# Nanobody mutants against the transcriptional regulator YhcF

The target is YhcF, a DNA-binding transcriptional regulator of the GntR family from Actinomycetes; the chain shown may be one domain of it.

Target sequence: MFDGPEPIYIQIAEYLRREVLSEALGPGDQVMSTTQFATSYRINPATAAKAFTILVDEGVLEKRRGLGMFVTEGARHRLLEQRRAAFFTDRLDPVLAEARSLGLDPQTLIDHIRKGGAP

Starting nanobody, numbered sequentially from its first residue: QVQLQESGGGLVAAGGSLRLSCAASGNTSSIGTMGWYRQAPGKERELVASILGNFLPNYADSVKGRFTISRDNAKNTVYLAMASLKPEDTAVYYCAAISRKGFTADPLIEDGYDYWGQGTQVTVSS

Computed backbone of the complex, before any changes:
Amino acid sequence: MFDGPEPIYIQIAEYLRREVLSEALGPGDQVMSTTQFATSYRINPATAAKAFTILVDEGVLEKRRGLGMFVTEGARHRLLEQRRAAFFTDRLDPVLAEARSLGLDPQTLIDHIRKGGAP
Amino acid sequence: QVQLQESGGGLVAAGGSLRLSCAASGNTSSIGTMGWYRQAPGKERELVASILGNFLPNYADSVKGRFTISRDNAKNTVYLAMASLKPEDTAVYYCAAISRKGFTADPLIEDGYDYWGQGTQVTVSS
């Protein structure tokens, strides 16, 4: 399966999501406008706009009329819920498929988790 | 409380190459954008390159195509691979970093950088 790098606007959006998840950005914090971001990082303004639109549509950022772009009150909670919901299908299930192909039975995996190998 | 330590400087002939490294220590989870500045004798310090995360580099026009910035987030280290070096590249090179504050500081503006290394001398002989 071919696994090329994600488009830049996806990577920008993911970077900002991580800033919110890590609490480097908190609710009500103001971020750069799309124009400022494009200028400061020397990228296509349309690319910056795509990244910010994704975050607004997800409820992570909101535009406040006349004031700029801000992190929403529920941003981190929404992101955590989204990641937890996807964890099994996107992260764990592929690992379990690999384990099956290696001949590891489920009890071996369960025993490993119980030895405190779980996070 | 971040400390930045540069290495890899030295004397090199024109047309040669060097690779600078900058290791970050201390509260490295607070680091956002990292970059390289340089200051030649009698000149103001200028941006050479910066990188957001490990995926979005930015270069001064004078070094595009010759220099490559990269970052290993697991090692908290940023690199500057310098090729086709010219005598005008002679300068003290400084590693610098912006605190993670969600795109609130402009990487093109020196005043936005919170942490600075002590510098490493690069000398390109003709």
């Amino acid at each position: 399966m071919f696994d090329g790098p994600e488009p830049i606007y996806i990577q920008i959006a993911e970077y900002l999501r991580r800033e919110v998840l890590s609490e480097a950005l908190g609710p009500g914090d103001q971020v750069m406008s799309t124009t400022q971001f494009a200028t400061s990082y020397r990228i296509n303004p349309a690319t910056a706009a795509k990244a910010f639109t994704i975050l607004v549509d997800e409820g992570v950022l909101e535009k406040r009329r006349g004031l700029g772009m801000f992190v929403t009150e529920g941003a981190r909670h929404r992101l955590l819920e989204q990641r937890r919901a996807a964890f099994f299908t996107d992260r764990l299930d592929p690992v379990l498929a690999e384990a099956r192909s290696l001949g590891l039975d489920p009890q071996t995996l369960i025993d490993h988790i119980r030895k405190g190998g779980a996070p | 409380q971040v400390q930045l330590q540069e290495s890899g400087g030295g004397l090199v002939a024109a047309g040669g190459s060097l690779r600078l490294s900058c290791a970050a220590s201390g509260n490295t989870s607070s680091i956002g954008t990292m970059g390289w500045y340089r200051q030649a004798p009698g000149k103001e310090r200028e941006l050479v390159a910066s990188i957001l995360g490990n995926f979005l580099p930015n270069y001064a026009d004078s070094v595009k195509g010759r220099f490559t910035i990269s970052r290993d987030n697991a090692k908290n280290t940023v690199y500057l691979a310098m090729a086709s070096l010219k005598p005008e590249d002679t300068a003290v090179y400084y590693c610098a970093a912006i605190s993670r504050k969600g795109f609130t500081a402009d990487p093109l503006i020196e005043d936005g950088y919170d942490y600075w290394g002590q510098g490493t001398q690069v000398t390109v002989s003709s």

Every structure here is modelled, and every "above" or "below" compares predicted interface scores, not measured affinities.

## CDR3 and CDR2 beside S40, Y41 and Y15

The first mutant is P107A, a swap in CDR3 of the starting design. It scores far below the parent, which is kept. In the parent, P107 rests against the target's S40 and Y41; with alanine, the model no longer places the binder with confidence. Alanine is smaller than proline, so lost contact surface may be part of the reason.

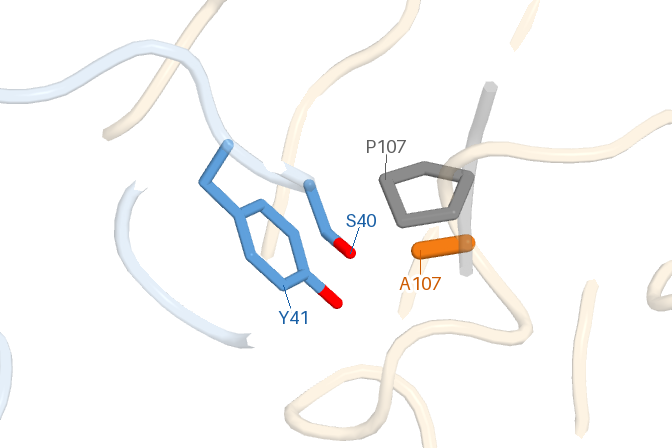
P107A laid onto the parent's pose, with the old proline gray, the new alanine orange and the target's S40 and Y41 blue. Throughout, dashed lines are the polar contacts of just the one model drawn; the text counts only contacts that most of the models share.

F55T replaces an aromatic residue in CDR2 with a small polar one. The mutant scores far below the parent and is dropped. F55 sits against Q11, I12 and Y15 of the target, and no reliable placement survives the swap. Threonine offers much less nonpolar surface to I12 and Y15, which probably matters here.

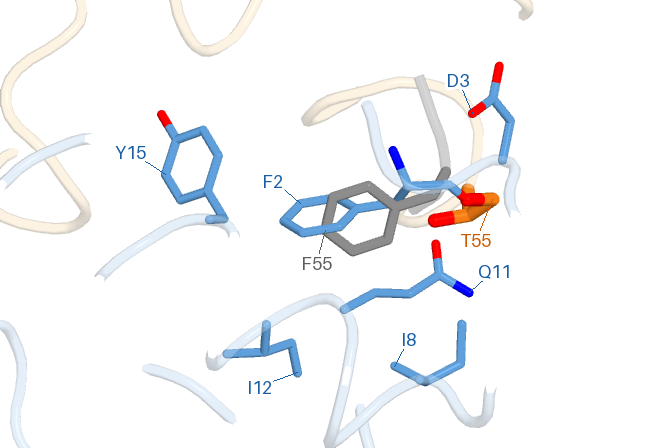
F55T beside the target's F2, D3, I8, Q11, I12 and Y15.

L108Q puts an amide in place of a greasy side chain in CDR3. This one scores above the parent and becomes the new parent. L108 lies against the target's S40 and R42. Q108 stays against R42, hydrogen-bonds to it, and also bonds to the backbone of T39 and S40; nearby, the backbone of the binder's A105 gains a hydrogen bond to Y41. A polar side chain plausibly suits this polar stretch better than leucine does.

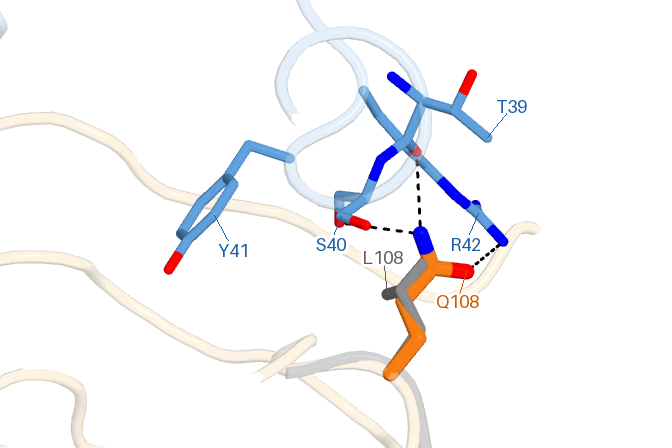
L108Q beside the target's T39, S40, Y41 and R42.

The next mutant carries four swaps together: G32K in CDR1, L52V and F55M in CDR2, and P107L in CDR3. It scores far below the parent, which stays in place. Before the change, L52 lies against the target's Y15, F37 and Y41, F55 against Q11, I12 and Y15, and P107 against S40 and Y41, while G32 only grazes Y15. Afterwards none of these contacts can be modelled reliably. Three contacting side chains change at once, so the blame cannot be divided among them.

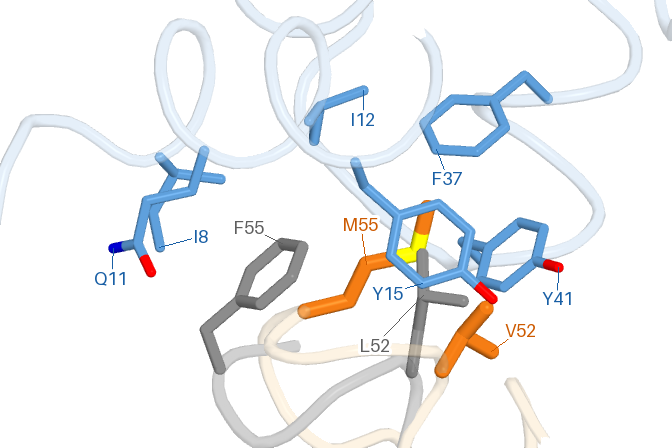
F55M and L52V laid onto the parent's pose, beside the target's I8, Q11, I12, Y15, F37 and Y41.

## CDR3 residues 104 and 106 beside V31, Q36 and S40

D106Y introduces a large aromatic side chain in CDR3, and the mutant scores far below the parent, so D106 is retained. The aspartate hydrogen-bonds to the target's S40 and lies against it. The tyrosine still touches S40 but spreads to M32 and Q36, and its hydrogen bond goes to Q36 instead. Next door, Q108 loses its bonds to R42 and to the backbone of T39. The tyrosine's bulk may be what disturbs this neighbor.

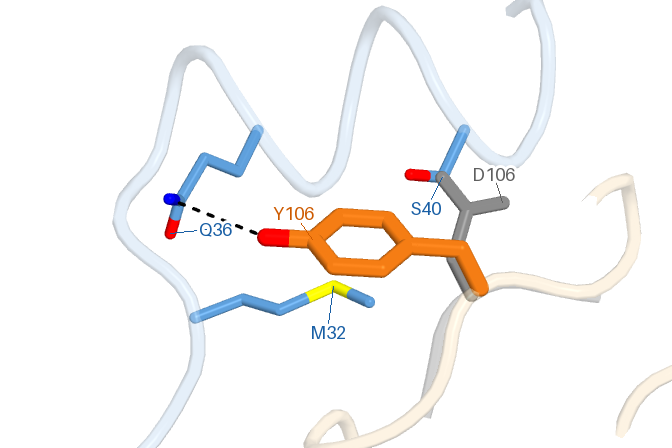
D106Y beside the target's M32, Q36 and S40.

T104V, also in CDR3, scores level with the parent and is not carried forward. T104 lies against the target's V31, whereas V104 makes only slight contact with Q30 and M32, and the backbone bond from A105 to Y41 disappears. The two side chains are similar in size, and the prediction seems indifferent to which one is present.

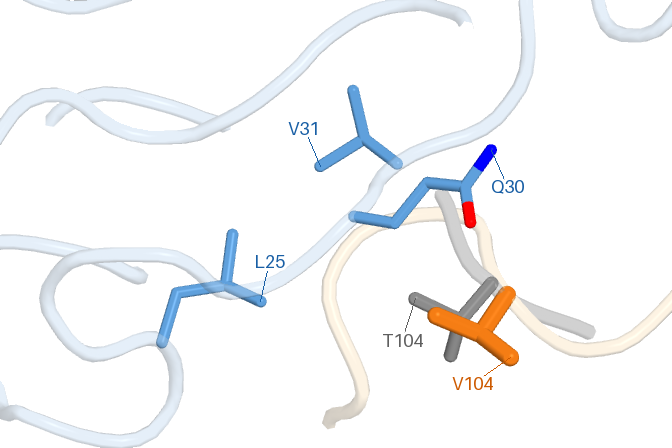
T104V beside the target's L25, Q30 and V31.

D106Q returns to position 106 with a neutral side chain, longer than aspartate but smaller than tyrosine. It scores below the parent, which is kept. Q106 still hydrogen-bonds to the target's S40, but now lies against M32 and Q36. Elsewhere the binder's R100 and G102 lose contacts with E19, and L56 loses I43, while T33 and N58 gain contacts with Y41. As with tyrosine, the added size may be the difficulty, since the bond to S40 alone does not rescue the score.

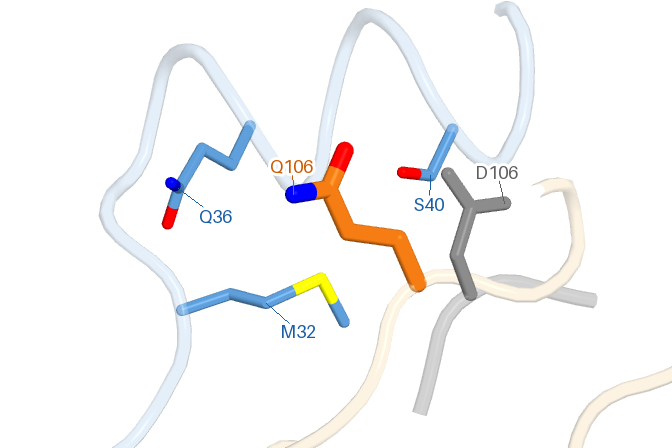
D106Q beside the target's M32, Q36 and S40.

## CDR2 and CDR3 beside I43, Y41 and E19

L56Q places an amide in CDR2 where leucine meets the target's I12, Y41 and I43. The mutant scores far below the parent and is set aside, with no dependable placement left to inspect. Glutamine is similar in size to leucine but polar, so the likely problem is a polar group facing largely nonpolar neighbors.

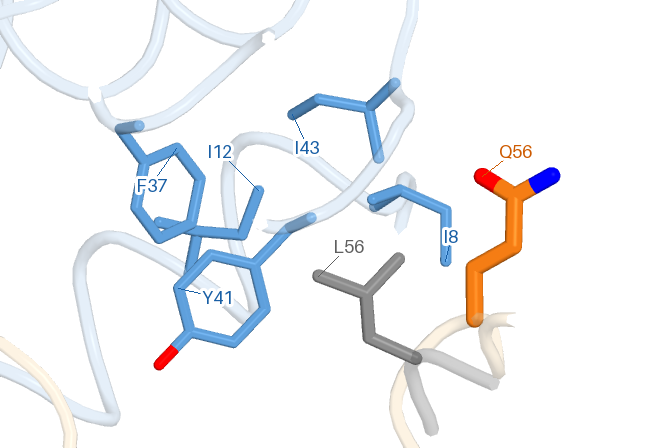
L56Q laid onto the parent's pose, beside the target's I8, I12, F37, Y41 and I43.

Another mutant combines T33V in CDR1, N54D in CDR2, and T104V and E110P in CDR3. It scores above the parent and takes its place. Residues 54 and 110 have no steady target contact before or after, and residues 33 and 104 make only light ones afterwards. The larger changes are indirect: R100 gives up its salt bridge with the target's E19, the backbone of G102 bonds to Y41 instead of E19, N58 reaches Y41, and F103 reaches V31. T104V alone was level with its parent, but the other three swaps are not separated, and the contacts do not show which of them helps.

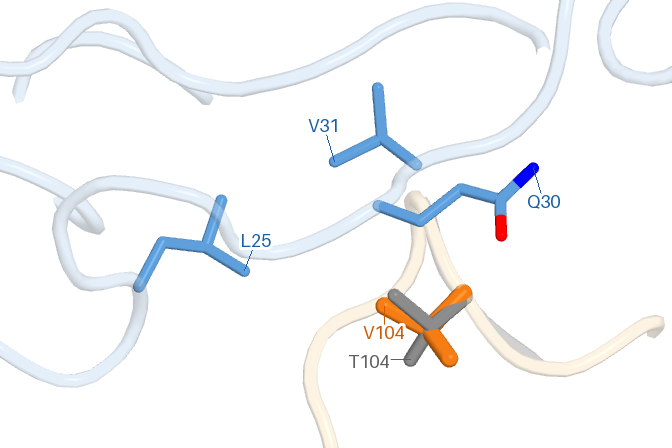
T104V beside the target's L25, Q30 and V31.

G102S adds a small hydroxyl side chain in CDR3. The mutant scores above the parent and is carried forward. G102 offers only a backbone hydrogen bond to the target's Y41; S102 keeps that bond and adds one to E19. V33 now also lies against Y41, while F103 loses contact with F52. A small polar group facing an acidic residue is a reasonable explanation for the gain.

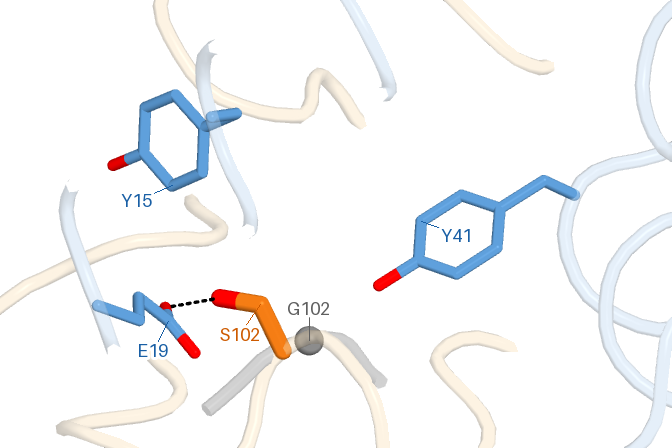
G102S beside the target's Y15, E19 and Y41.

## CDR3 and CDR2 beside E19, R42 and S40

Four CDR3 swaps come together next: I98K, S102G, Q108G and P110D. The mutant scores far below the parent, which remains. I98 and P110 have no steady target contact, while S102 bonds to the target's E19 and Y41, and Q108 to the backbone of T39 and S40. No binding arrangement is modelled with confidence afterwards. S102G by itself would only restore the previous parent, so it cannot account for the whole fall; the share of each other swap is unknown.

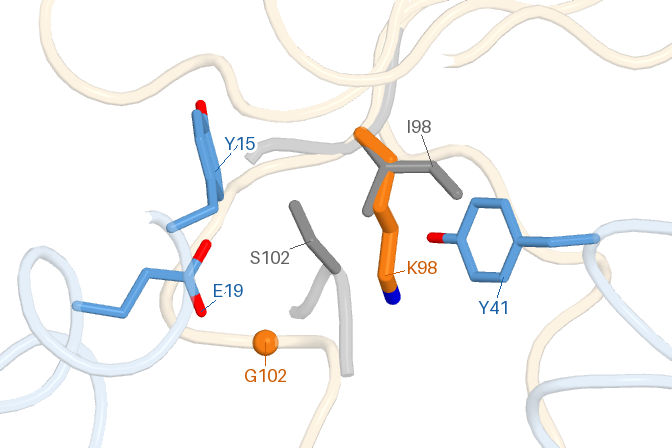
S102G and I98K laid onto the parent's pose, beside the target's Y15, E19 and Y41.

Y59F removes a hydroxyl from CDR2. It scores level with the parent, and Y59 is kept. The contact here is a hydrogen bond from the binder's backbone to the target's R42, and it is present with either side chain. That probably explains why the hydroxyl makes no visible difference.

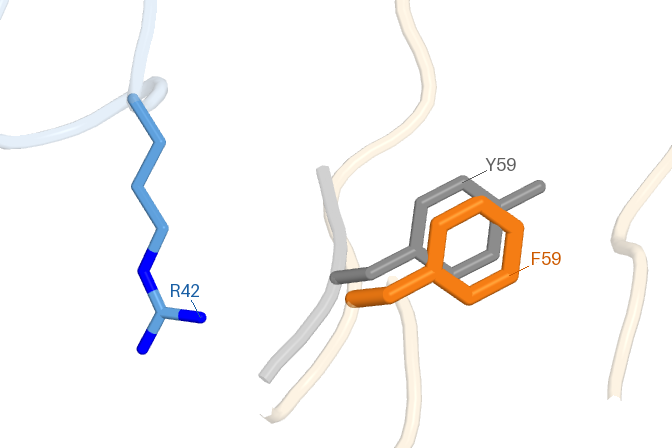
Y59F beside the target's R42.

Q108Y tests an aromatic side chain at the CDR3 position that already went from leucine to glutamine. It scores below the parent, so glutamine stays. Tyrosine remains against the target's R42 and hydrogen-bonds to it, but the bonds from Q108 to the backbone of T39 and S40 are gone. Losing those polar contacts is a likely cost.

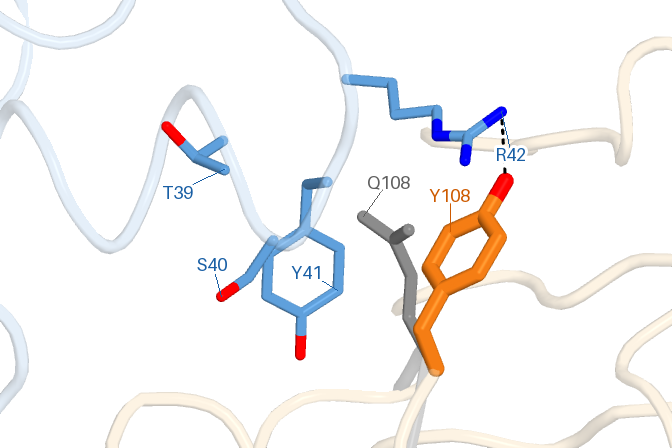
Q108Y beside the target's T39, S40, Y41 and R42.

A further mutant joins V33T in CDR1, F55L and L56F in CDR2, and P107R in CDR3. It scores far below the parent and is not kept. All four parent residues touch the target: V33 meets Y41; F55 meets Q11, I12 and Y15; L56 meets I12, F37, Y41 and I43; P107 meets S40 and Y41. The model cannot settle on a placement for the mutant. With every swap at a contact, no single one can be held responsible.

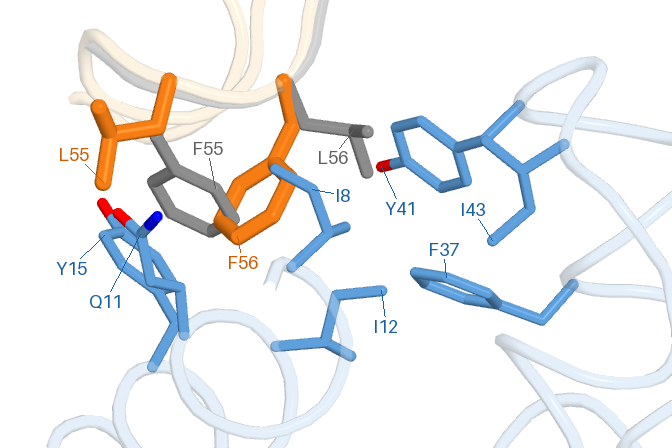
L56F and F55L laid onto the parent's pose, beside the target's I8, Q11, I12, Y15, F37, Y41 and I43.

## CDR3 near E19 and CDR2 near Y15

R100A trims a long charged side chain in CDR3 to a methyl group. The mutant scores level with the parent, and R100 is retained. In this parent the arginine touches only the target's A24, and the alanine does the same. With no salt bridge to lose, the charge appears to contribute little.

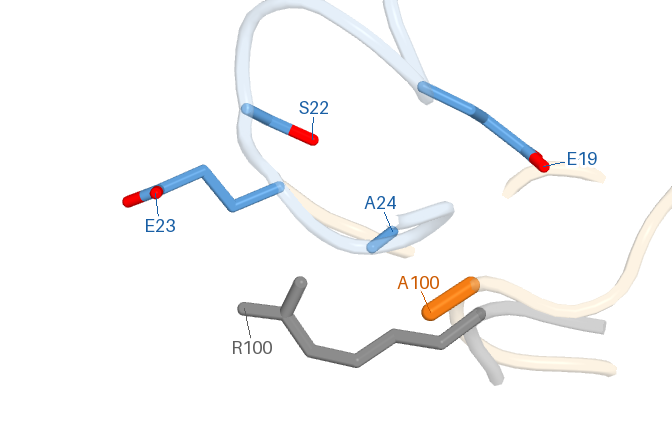
R100A beside the target's E19, S22, E23 and A24.

F55M, seen earlier only in company, now stands alone in CDR2. It scores far below the parent, which is unchanged. Methionine still lies against the target's Q11, I12 and Y15, yet L56 loses I43 and N58 loses its hydrogen bond to the backbone of S40. The contact list does not fully explain so large a drop; an aromatic ring may simply suit this site better than a flexible chain.

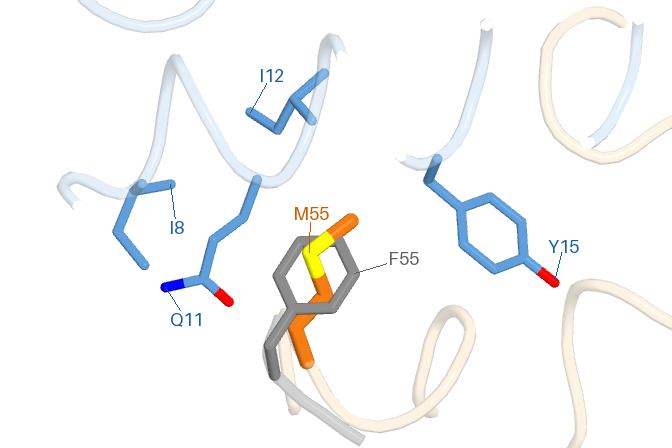
F55M beside the target's I8, Q11, I12 and Y15.

S102N exchanges serine for a larger polar residue in CDR3. It scores below the parent, so serine stays. S102 bonds to the target's E19 and, through its backbone, to Y41; N102 has no steady target contact. R100 regains its salt bridge with E19, but F103 loses contact with I12 and E19 and its backbone bond with M32. Asparagine's extra size may be poorly tolerated, and the salt bridge does not make up the difference.

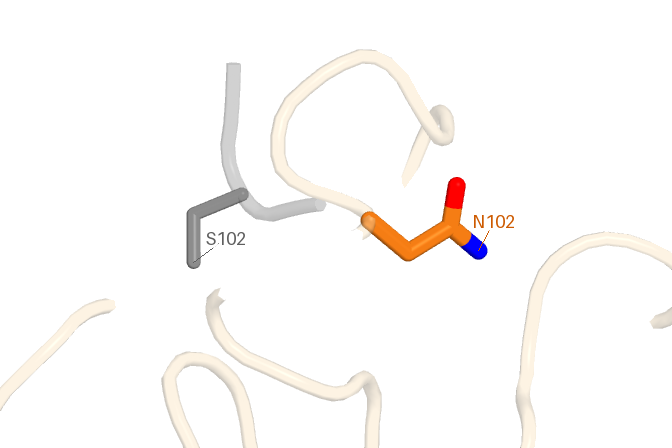
S102N, with the old binder laid onto the new pose; no target residue is close enough to be drawn.

## The complete interface

The best design is the parent from G102S. It carries T33V, N54D, G102S, T104V, L108Q and E110P, and scores far above the start, with a confidently predicted interface.

Final nanobody: QVQLQESGGGLVAAGGSLRLSCAASGNTSSIGVMGWYRQAPGKERELVASILGDFLPNYADSVKGRFTISRDNAKNTVYLAMASLKPEDTAVYYCAAISRKSFVADPQIPDGYDYWGQGTQVTVSS

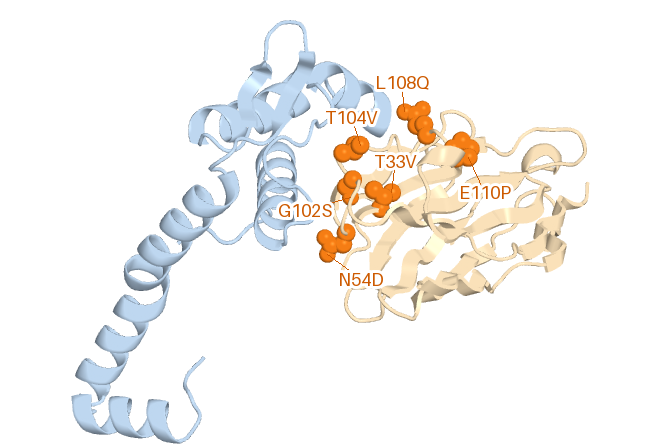
The whole final complex, with the target pale blue, the binder pale orange and the side chains that differ from the start as orange spheres.

## What this target wants from a binder

The predictions favor a nonpolar CDR2 surface. Position 55 wants phenylalanine against Q11, I12 and Y15: threonine and methionine each score far below it alone, and leucine fails only in a group. Position 56 wants leucine against I12, F37, Y41 and I43; glutamine is strongly disfavored, while phenylalanine was never isolated. L52 supports the same surface against Y15 and Y41, but has no single-swap test.

CDR3 needs more exact choices. Position 106 favors the short, acidic aspartate at S40 over glutamine or tyrosine. Position 107 favors proline over alanine; leucine and arginine appear only in losing groups. Position 108 favors glutamine, which reaches the backbone of T39 and S40, over leucine or tyrosine. Position 102 favors serine near E19 over glycine or asparagine. F103 touches many target residues, though it is never varied.

Some positions look permissive: phenylalanine serves as well as tyrosine at 59, and alanine as well as arginine at 100 in the final design. Valine matched threonine at 104 in an earlier parent. The benefit of T33V, N54D and E110P remains shared and unresolved.

What the predictions advise against is polarity at 56, loss of the aromatic ring at 55, bulk at 106, and trading the CDR3 hydrogen bonds at 102 and 108 for larger side chains.